Mutating a minibinder against a DUF7673 protein

The target is a DUF7673 domain-containing protein from Burkholderiaceae.

Target sequence: MQQQLMLTSEREALSRLLEFAMHRHSHQASRVANFLLAWWDPEKYGRFDLLDAWALDEGIRKDMVTVFDLVSHIASYPDTLGYKEQFLSLVRHHRHGVSE

Starting binder: SLDVLSKEDQEAVAKIKRLYEEIEAAFKAGDNAAFYKLFQEYKEEQRKLRERLSSEQSLMVGLALQPLMVRIQQMAKAL

Here is the predicted structure of the unmutated complex.
């Protein structure tokens, strides 16, 4: 139901970014987490520094462009799209010590 | 149905809907400063509610409120 709001390409791009960030502690993984969490709750988890894009692999940047476009029109938080648990996992992985 | 939410959470949804009405009123009045201030409050109240909700409840509430966010974004583009 909630996935009906997303194109297949959008869902796939978001899934790749989540998979990349949830299973790594690299600087690129941290920057991807910053990007995704800025959508979910920028007040609590921070903003995304646009210049971090200079230090991201092309495939990651293209997926982020796809997800940025999704965010720009979907008018929904990840919770509404069915991603609450994955984003909570991302918080646990990259935001050690931040309360919910 | 939002009737399955706790009383506290139903009241939070009602508050968010009241904030929406105030946002719309500020837009119609051309009061840009009030519009943006109320929109920040709207987002903050949604944030606080989502922190209390289960994943299933977040889906339900998010779907119910999504049309209001669409309308707010349309108003913001027209300012």
């Amino acid at each position: 139901m909630q996935q009906q709001l997303m194109l297949t390409s959008e869902r796939e791009a978001l899934s790749r970014l989540l998979e990349f960030a949830m299973h790594r502690h690299s600087h690129q993984a941290s920057r991807v987490a910053n990007f995704l969490l800025a959508w979910w709750d920028p007040e609590k988890y921070g903003r995304f520094d646009l210049l971090d894009a200079w230090a991201l692999d092309e495939g990651i940047r293209k997926d982020m462009v796809t997800v940025f476009d999704l965010v720009s029109h979907i008018a929904s938080y990840p919770d509404t799209l069915g991603y609450k648990e994955q984003f909570l996992s991302l918080v646990r992985h990259h935001r050690h010590g931040v309360s919910e | 149905s939002l009737d399955v939410l706790s009383k506290e959470d139903q009241e939070a949804v009602a508050k968010i809907k009241r904030l929406y009405e105030e946002i719309e009123a500020a837009f119609k009045a051309g009061d840009n400063a009030a519009f943006y201030k109320l929109f920040q409050e709207y987002k903050e109240e949604q944030r606080k509610l989502r922190e209390r909700l289960s994943s299933e409840q977040s889906l339900m509430v998010g779907l119910a409120l999504q049309p209001l966010m669409v309308r707010i974004q349309q108003m913001a583009k027209a300012l």

Every structure here is a computed model, and every statement about binding is a prediction drawn from a modelled interface, not a measurement.

The first candidate changed the binder's arginine 50, in helix 2, to valine, and was predicted to bind worse. Neither it nor the starting design could be placed reliably on the target, so contacts could not explain the difference. The starting design remained the parent.

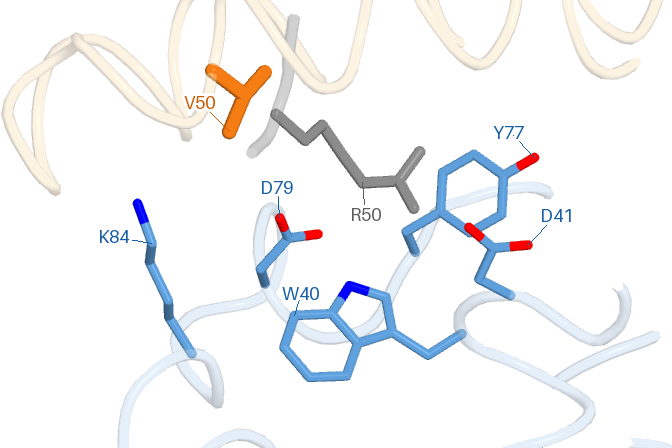
Arginine 50 to valine near target Trp40, Asp41 and Asp79, with the old side chain gray, the new one orange and target residues blue. The close-ups each come from a single predicted structure, whose polar contacts are dashed; the discussion ignores those that don't recur across predictions.

Tyrosine 42 to aspartate and arginine 47 to lysine, both in helix 2, together gave weaker predicted binding. The pair added negative charge and shortened a basic side chain, but the binder's position stayed uncertain, and both were dropped.

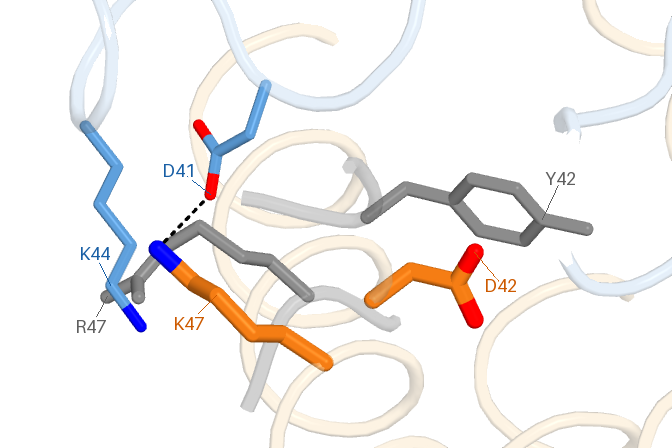
Arginine 47 to lysine and tyrosine 42 to aspartate, with target Asp41 and Lys44.

Serine 55 to glutamate was expected to make a weaker binder. It put a longer, acidic side chain in helix 3, with no dependable model to show what that side chain met.

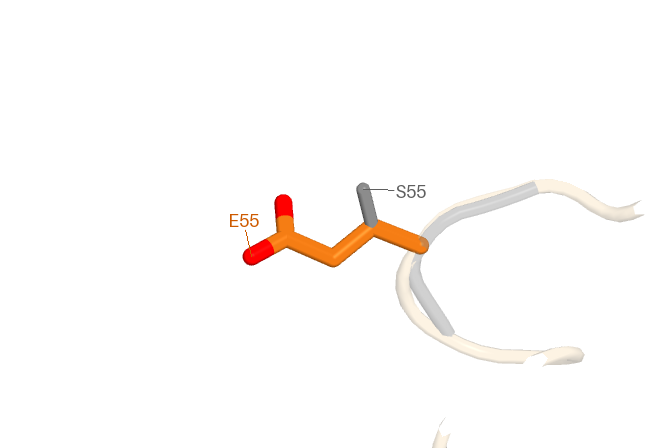
Serine 55 to glutamate, with no target residue near enough to draw.

The next candidate combined glutamate 51 to asparagine in helix 2 with glycine 62 to histidine and glutamine 66 to arginine in helix 3. It was predicted to bind worse. The added bulk and shift toward positive charge brought no well-defined interface.

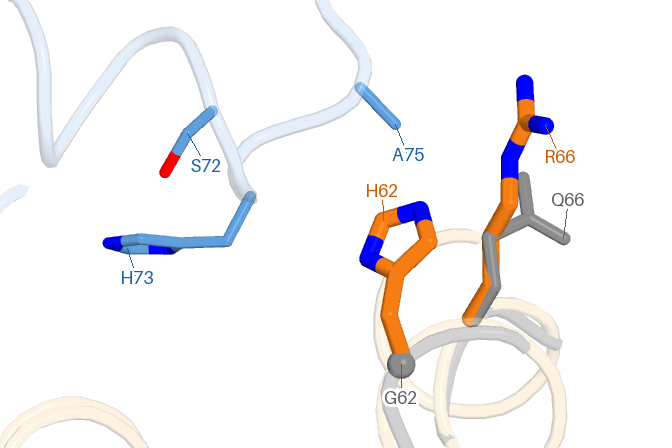
Glutamine 66 to arginine and glycine 62 to histidine, with target Ser72, His73 and Ala75.

With glutamate 51 to glutamine, leucine 63 to alanine and glutamine 66 to glutamate, predicted binding was weaker. This moved an acidic group from helix 2 to helix 3 and trimmed a hydrophobic side chain, leaving the docking unresolved.

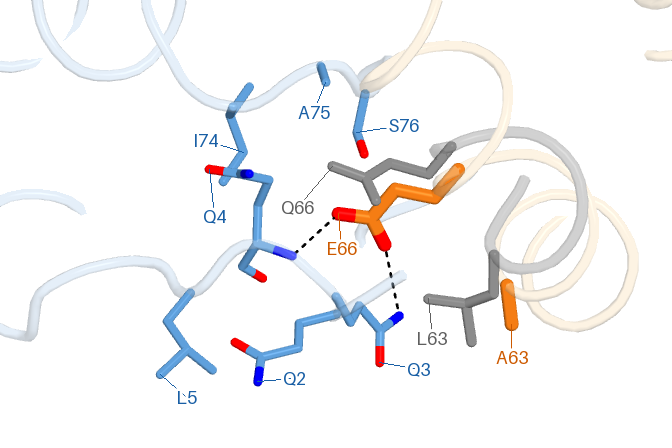
Glutamine 66 to glutamate and leucine 63 to alanine, with target Gln4, Leu5, Ile74 and Ala75.

Arginine 50 to tryptophan, serine 54 to tyrosine in the loop after helix 2, and glutamine 73 to phenylalanine in helix 3 were predicted to destabilize the complex. Aromatic rings can bury plenty of surface, but these found no convincing site.

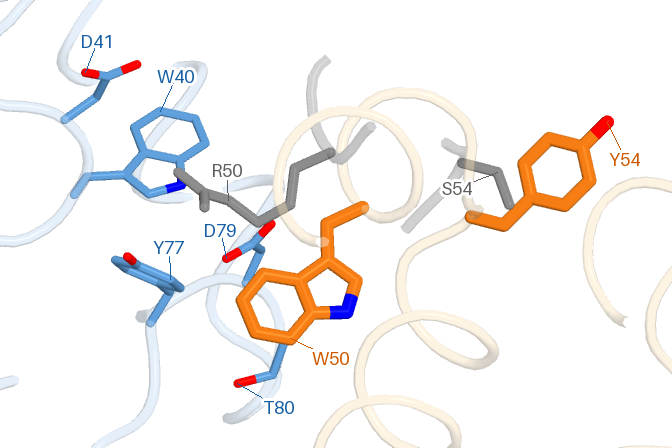
Arginine 50 to tryptophan and serine 54 to tyrosine, with target Trp40, Tyr77 and Asp79.

Glycine 62 to asparagine, on its own, was expected to give a weaker binder. It added a polar side chain to helix 3, but the model was too uncertain to supply a reason.

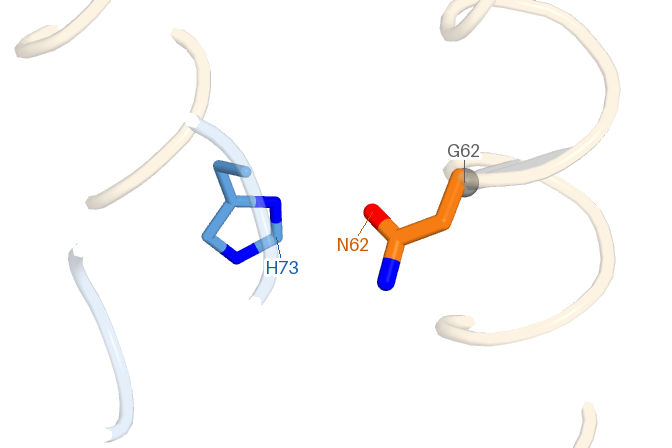
Glycine 62 to asparagine, with target His73.

Glutamine 46 to arginine, arginine 50 to lysine and leucine 63 to alanine made a candidate that was predicted to bind worse. Extra positive charge on helix 2 and a smaller side chain on helix 3 did not settle the binder, and the starting design was still the parent.

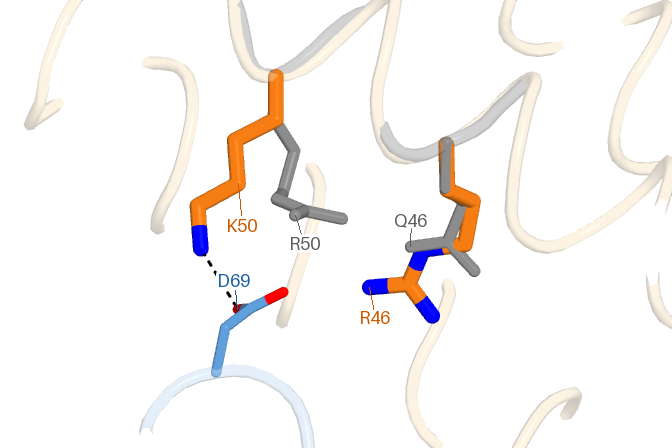
Arginine 50 to lysine and glutamine 46 to arginine, with target Asp69.

Serine 54 to glutamate and leucine 59 to glutamine were predicted to stabilize the complex, and this candidate became the parent. The binder now had a credible position. Gln59, in helix 3, rested against target Thr80 and hydrogen-bonded to its backbone, which a leucine side chain cannot do. Glu54 made no lasting contact. That pointed toward Gln59, although the mutations were not tested separately.

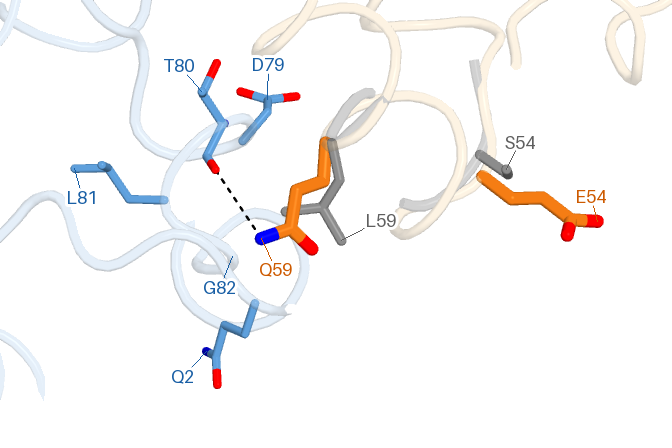
Leucine 59 to glutamine and serine 54 to glutamate, with target Asp79, Thr80 and Gly82.

After lysine 43 to asparagine and serine 58 to glutamate, predicted binding was much weaker, and the defined pose disappeared. In the parent, Lys43 in helix 2 only grazed target Tyr77, while Ser58 in helix 3 sat against target Asp79 and hydrogen-bonded to it. A glutamate there might repel the aspartate, though either mutation could have been responsible.

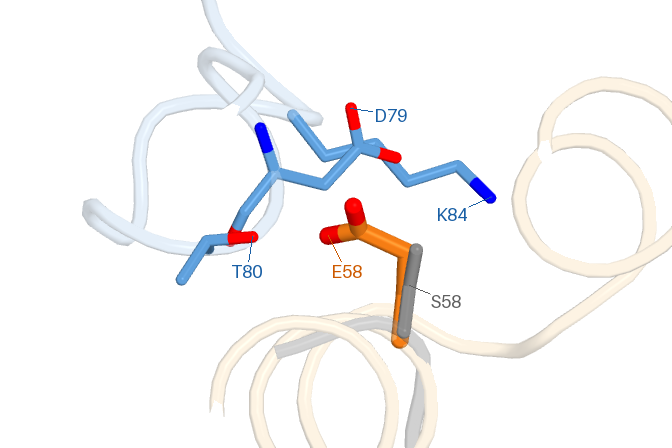
Serine 58 to glutamate, with target Asp79, Thr80 and Lys84.

Arginine 50 to alanine, glutamate 51 to glutamine and glycine 62 to asparagine were expected to make a far weaker binder, again without a reliable placement. The parent's Arg50 formed a salt bridge with target Asp79, lay against Tyr77 and hydrogen-bonded to the backbone of Trp40. Alanine has neither the reach nor the charge for that job. Glu51 also gave up a salt bridge to target Lys44, and Gly62 had skimmed target Thr80, so the blame could be shared.

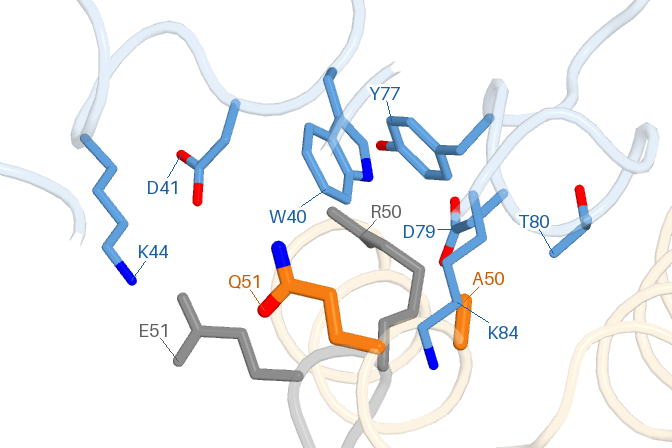
Arginine 50 to alanine and glutamate 51 to glutamine, with target Trp40, Lys44, Tyr77 and Asp79.

Lysine 43 to methionine alone was predicted to bind much worse, and the pose became uncertain. The lysine's faint contact with target Tyr77 does not explain so large an effect. Both replacements tried here removed a positive charge, which may have mattered. The result also meant that the earlier loss could not be pinned on Glu58.

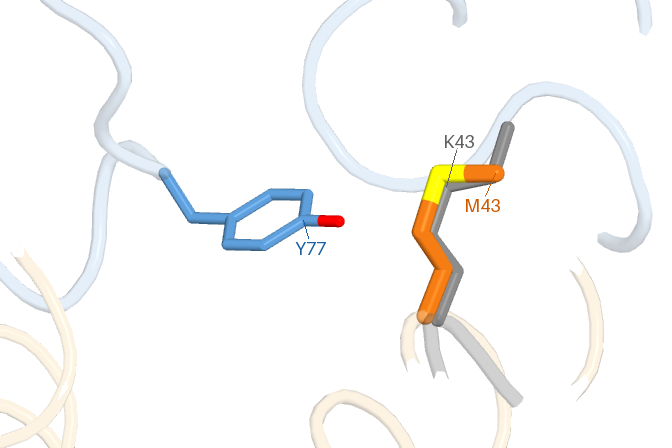
Lysine 43 to methionine, with target Tyr77.

Arginine 47 to lysine, this time by itself, gave stronger predicted binding and was carried forward. Both side chains lay against target Asp41 and formed a salt bridge with it, but the arginine also came close to the positive charge of target Lys44. The shorter lysine apparently kept the attraction while easing the repulsion. Its earlier outing had been on a different parent and alongside a second mutation.

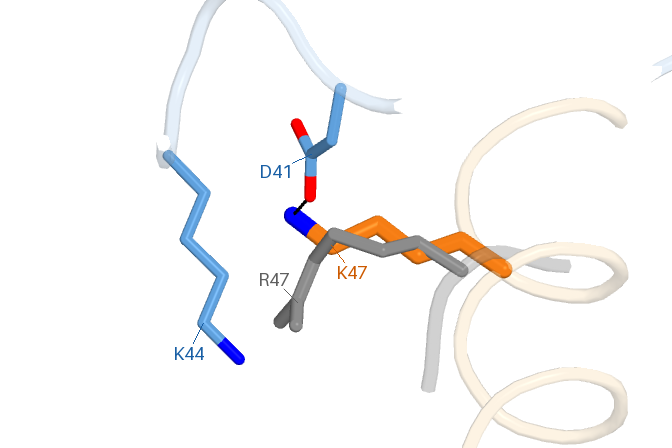
Arginine 47 to lysine, with target Asp41 and Lys44.

Glutamate 51 to tyrosine, glutamine 66 to tyrosine and methionine 69 to arginine were predicted to destabilize the complex greatly. No trustworthy pose remained. The parent had used Glu51 to pair with target Lys44, Gln66 to hydrogen-bond to the backbone of target Ile74, and Met69 in helix 3 to cover target Ala75. The larger replacements may have fitted poorly, but their effects could not be separated.

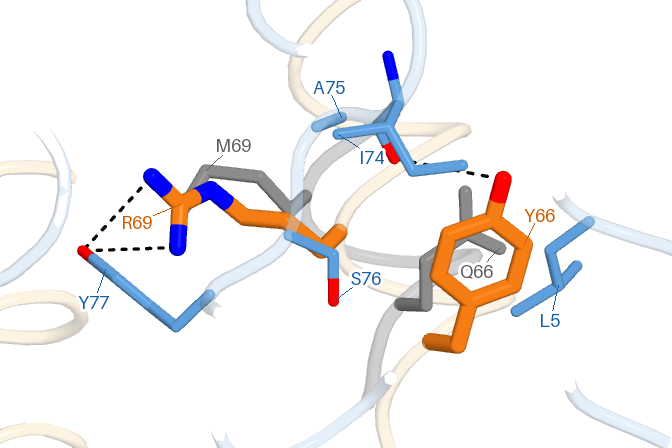
Glutamine 66 to tyrosine and methionine 69 to arginine, with target Leu5, Ile74 and Ala75.

Phenylalanine 35 to lysine and glutamate 44 to arginine in helix 2, with glutamate 54 to threonine in the loop, were expected to make a much stronger binder. This became the parent. The mutated residues' own contacts explained little: positions 35 and 44 had no persistent partner before or after, and Thr54 only brushed target Lys84.

The binder as a whole shifted, however. Its Tyr20 and Tyr42 gained hydrogen bonds to the backbone of target Ala75, and its Phe39 settled against that alanine. Meanwhile Ser58 lost its hydrogen bond to target Asp79, and Gln59 and Leu63 no longer rested on target Thr80. The mutations made the binder more positive, which may have favored the new arrangement.

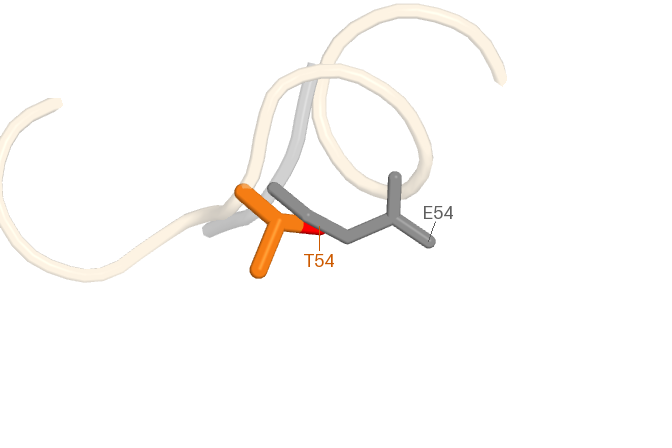
Glutamate 54 to threonine, with no target residue within drawing range.

With arginine 50 to isoleucine, glutamine 73 to tyrosine and lysine 77 to glutamine, predicted binding was far weaker. Ile50 still touched target Tyr77 and Asp79, but lacked the arginine's hydrogen bond to the Trp40 backbone and its salt bridge, which in this parent went to Asp41. In helix 3, Tyr73 stayed against target His73 but lost the glutamine's hydrogen bonds to that residue and to the Leu5 backbone. The binder's Gln77 let go of target His73, and Glu51 lost its salt bridge. New contacts elsewhere apparently could not make up for these losses.

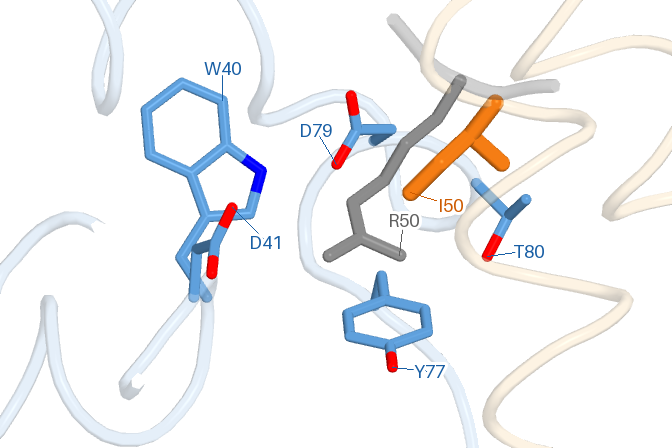
Arginine 50 to isoleucine, with target Trp40, Asp41, Tyr77 and Asp79.

Tyrosine 42 to aspartate, glutamine 59 to valine and glutamine 66 to leucine were predicted to bind better, and all were kept. Gln66 had only skirted the target's N-terminal residues, whereas Leu66 nestled against Met1, Gln4 and Leu5. That nonpolar contact is a plausible source of the gain, though it was not isolated. Val59, like Gln59 in this pose, touched the target only lightly. Asp42 gave up the tyrosine's hydrogen bond to target Ala75 and most of its contact with Tyr77, so it may simply have been tolerated. Elsewhere, the binder's Lys47, Arg50 and Ser55 gained close contacts with target Asp41, Trp40 and Lys84, respectively.

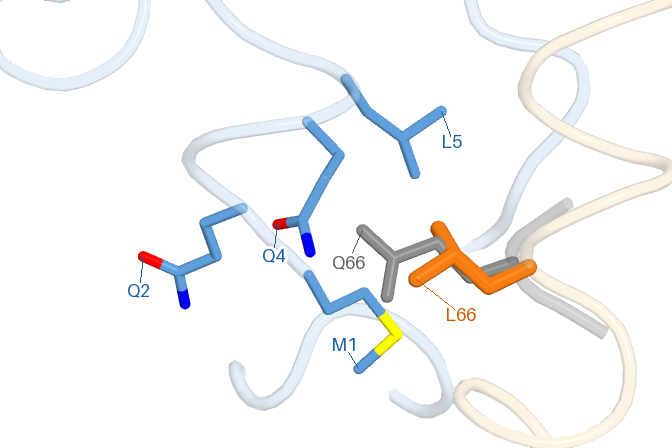
Glutamine 66 to leucine, with target Met1, Gln4 and Leu5.

That candidate was the best overall, with a confidently modelled interface and far stronger predicted binding than the start. It carried Lys35, Asp42, Arg44, Lys47, Thr54, Val59 and Leu66.

Final binder: SLDVLSKEDQEAVAKIKRLYEEIEAAFKAGDNAAKYKLFQEDKREQKKLRERLTSEQSVMVGLALLPLMVRIQQMAKAL

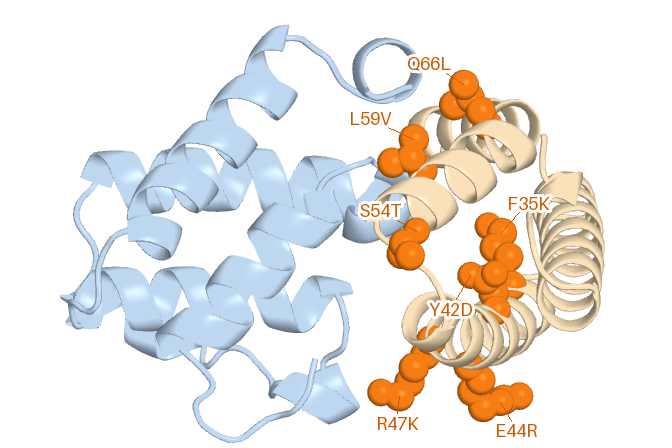
The whole final complex, with the target pale blue, the binder pale orange and side chains that differ from the start as orange spheres.

For this target, the predictions favor well-placed charges on binder helix 2. Arginine at position 50 lay across target Trp40, Tyr77 and Asp79 and paired with the aspartate, and every candidate that replaced it fared worse. Position 47 preferred lysine, which reached target Asp41 without crowding Lys44, while glutamate at 51 paired with that same Lys44. Nearby, binder Tyr20 and Phe39 held target Ala75, and Gln46 lay against Tyr77.

Along helix 3, the models favor nonpolar side chains at 63, 66 and 69 against target Met1 and Leu5. Glutamine at 73 supplied hydrogen bonds to the target's Leu5 backbone and His73, with binder Ala76 and Lys77 flanking the histidine. Small serines at 55 and 58 suited target Glu85 and Asp79, respectively.

The predictions argue against replacing Lys43 or Arg50 and, less firmly, against acids at 55 or 58 and aromatic rings at 66 or 73. Most of this evidence came from combined mutations, and since the same mutation could appear in both a losing and a winning candidate, each preference is best checked on the parent at hand.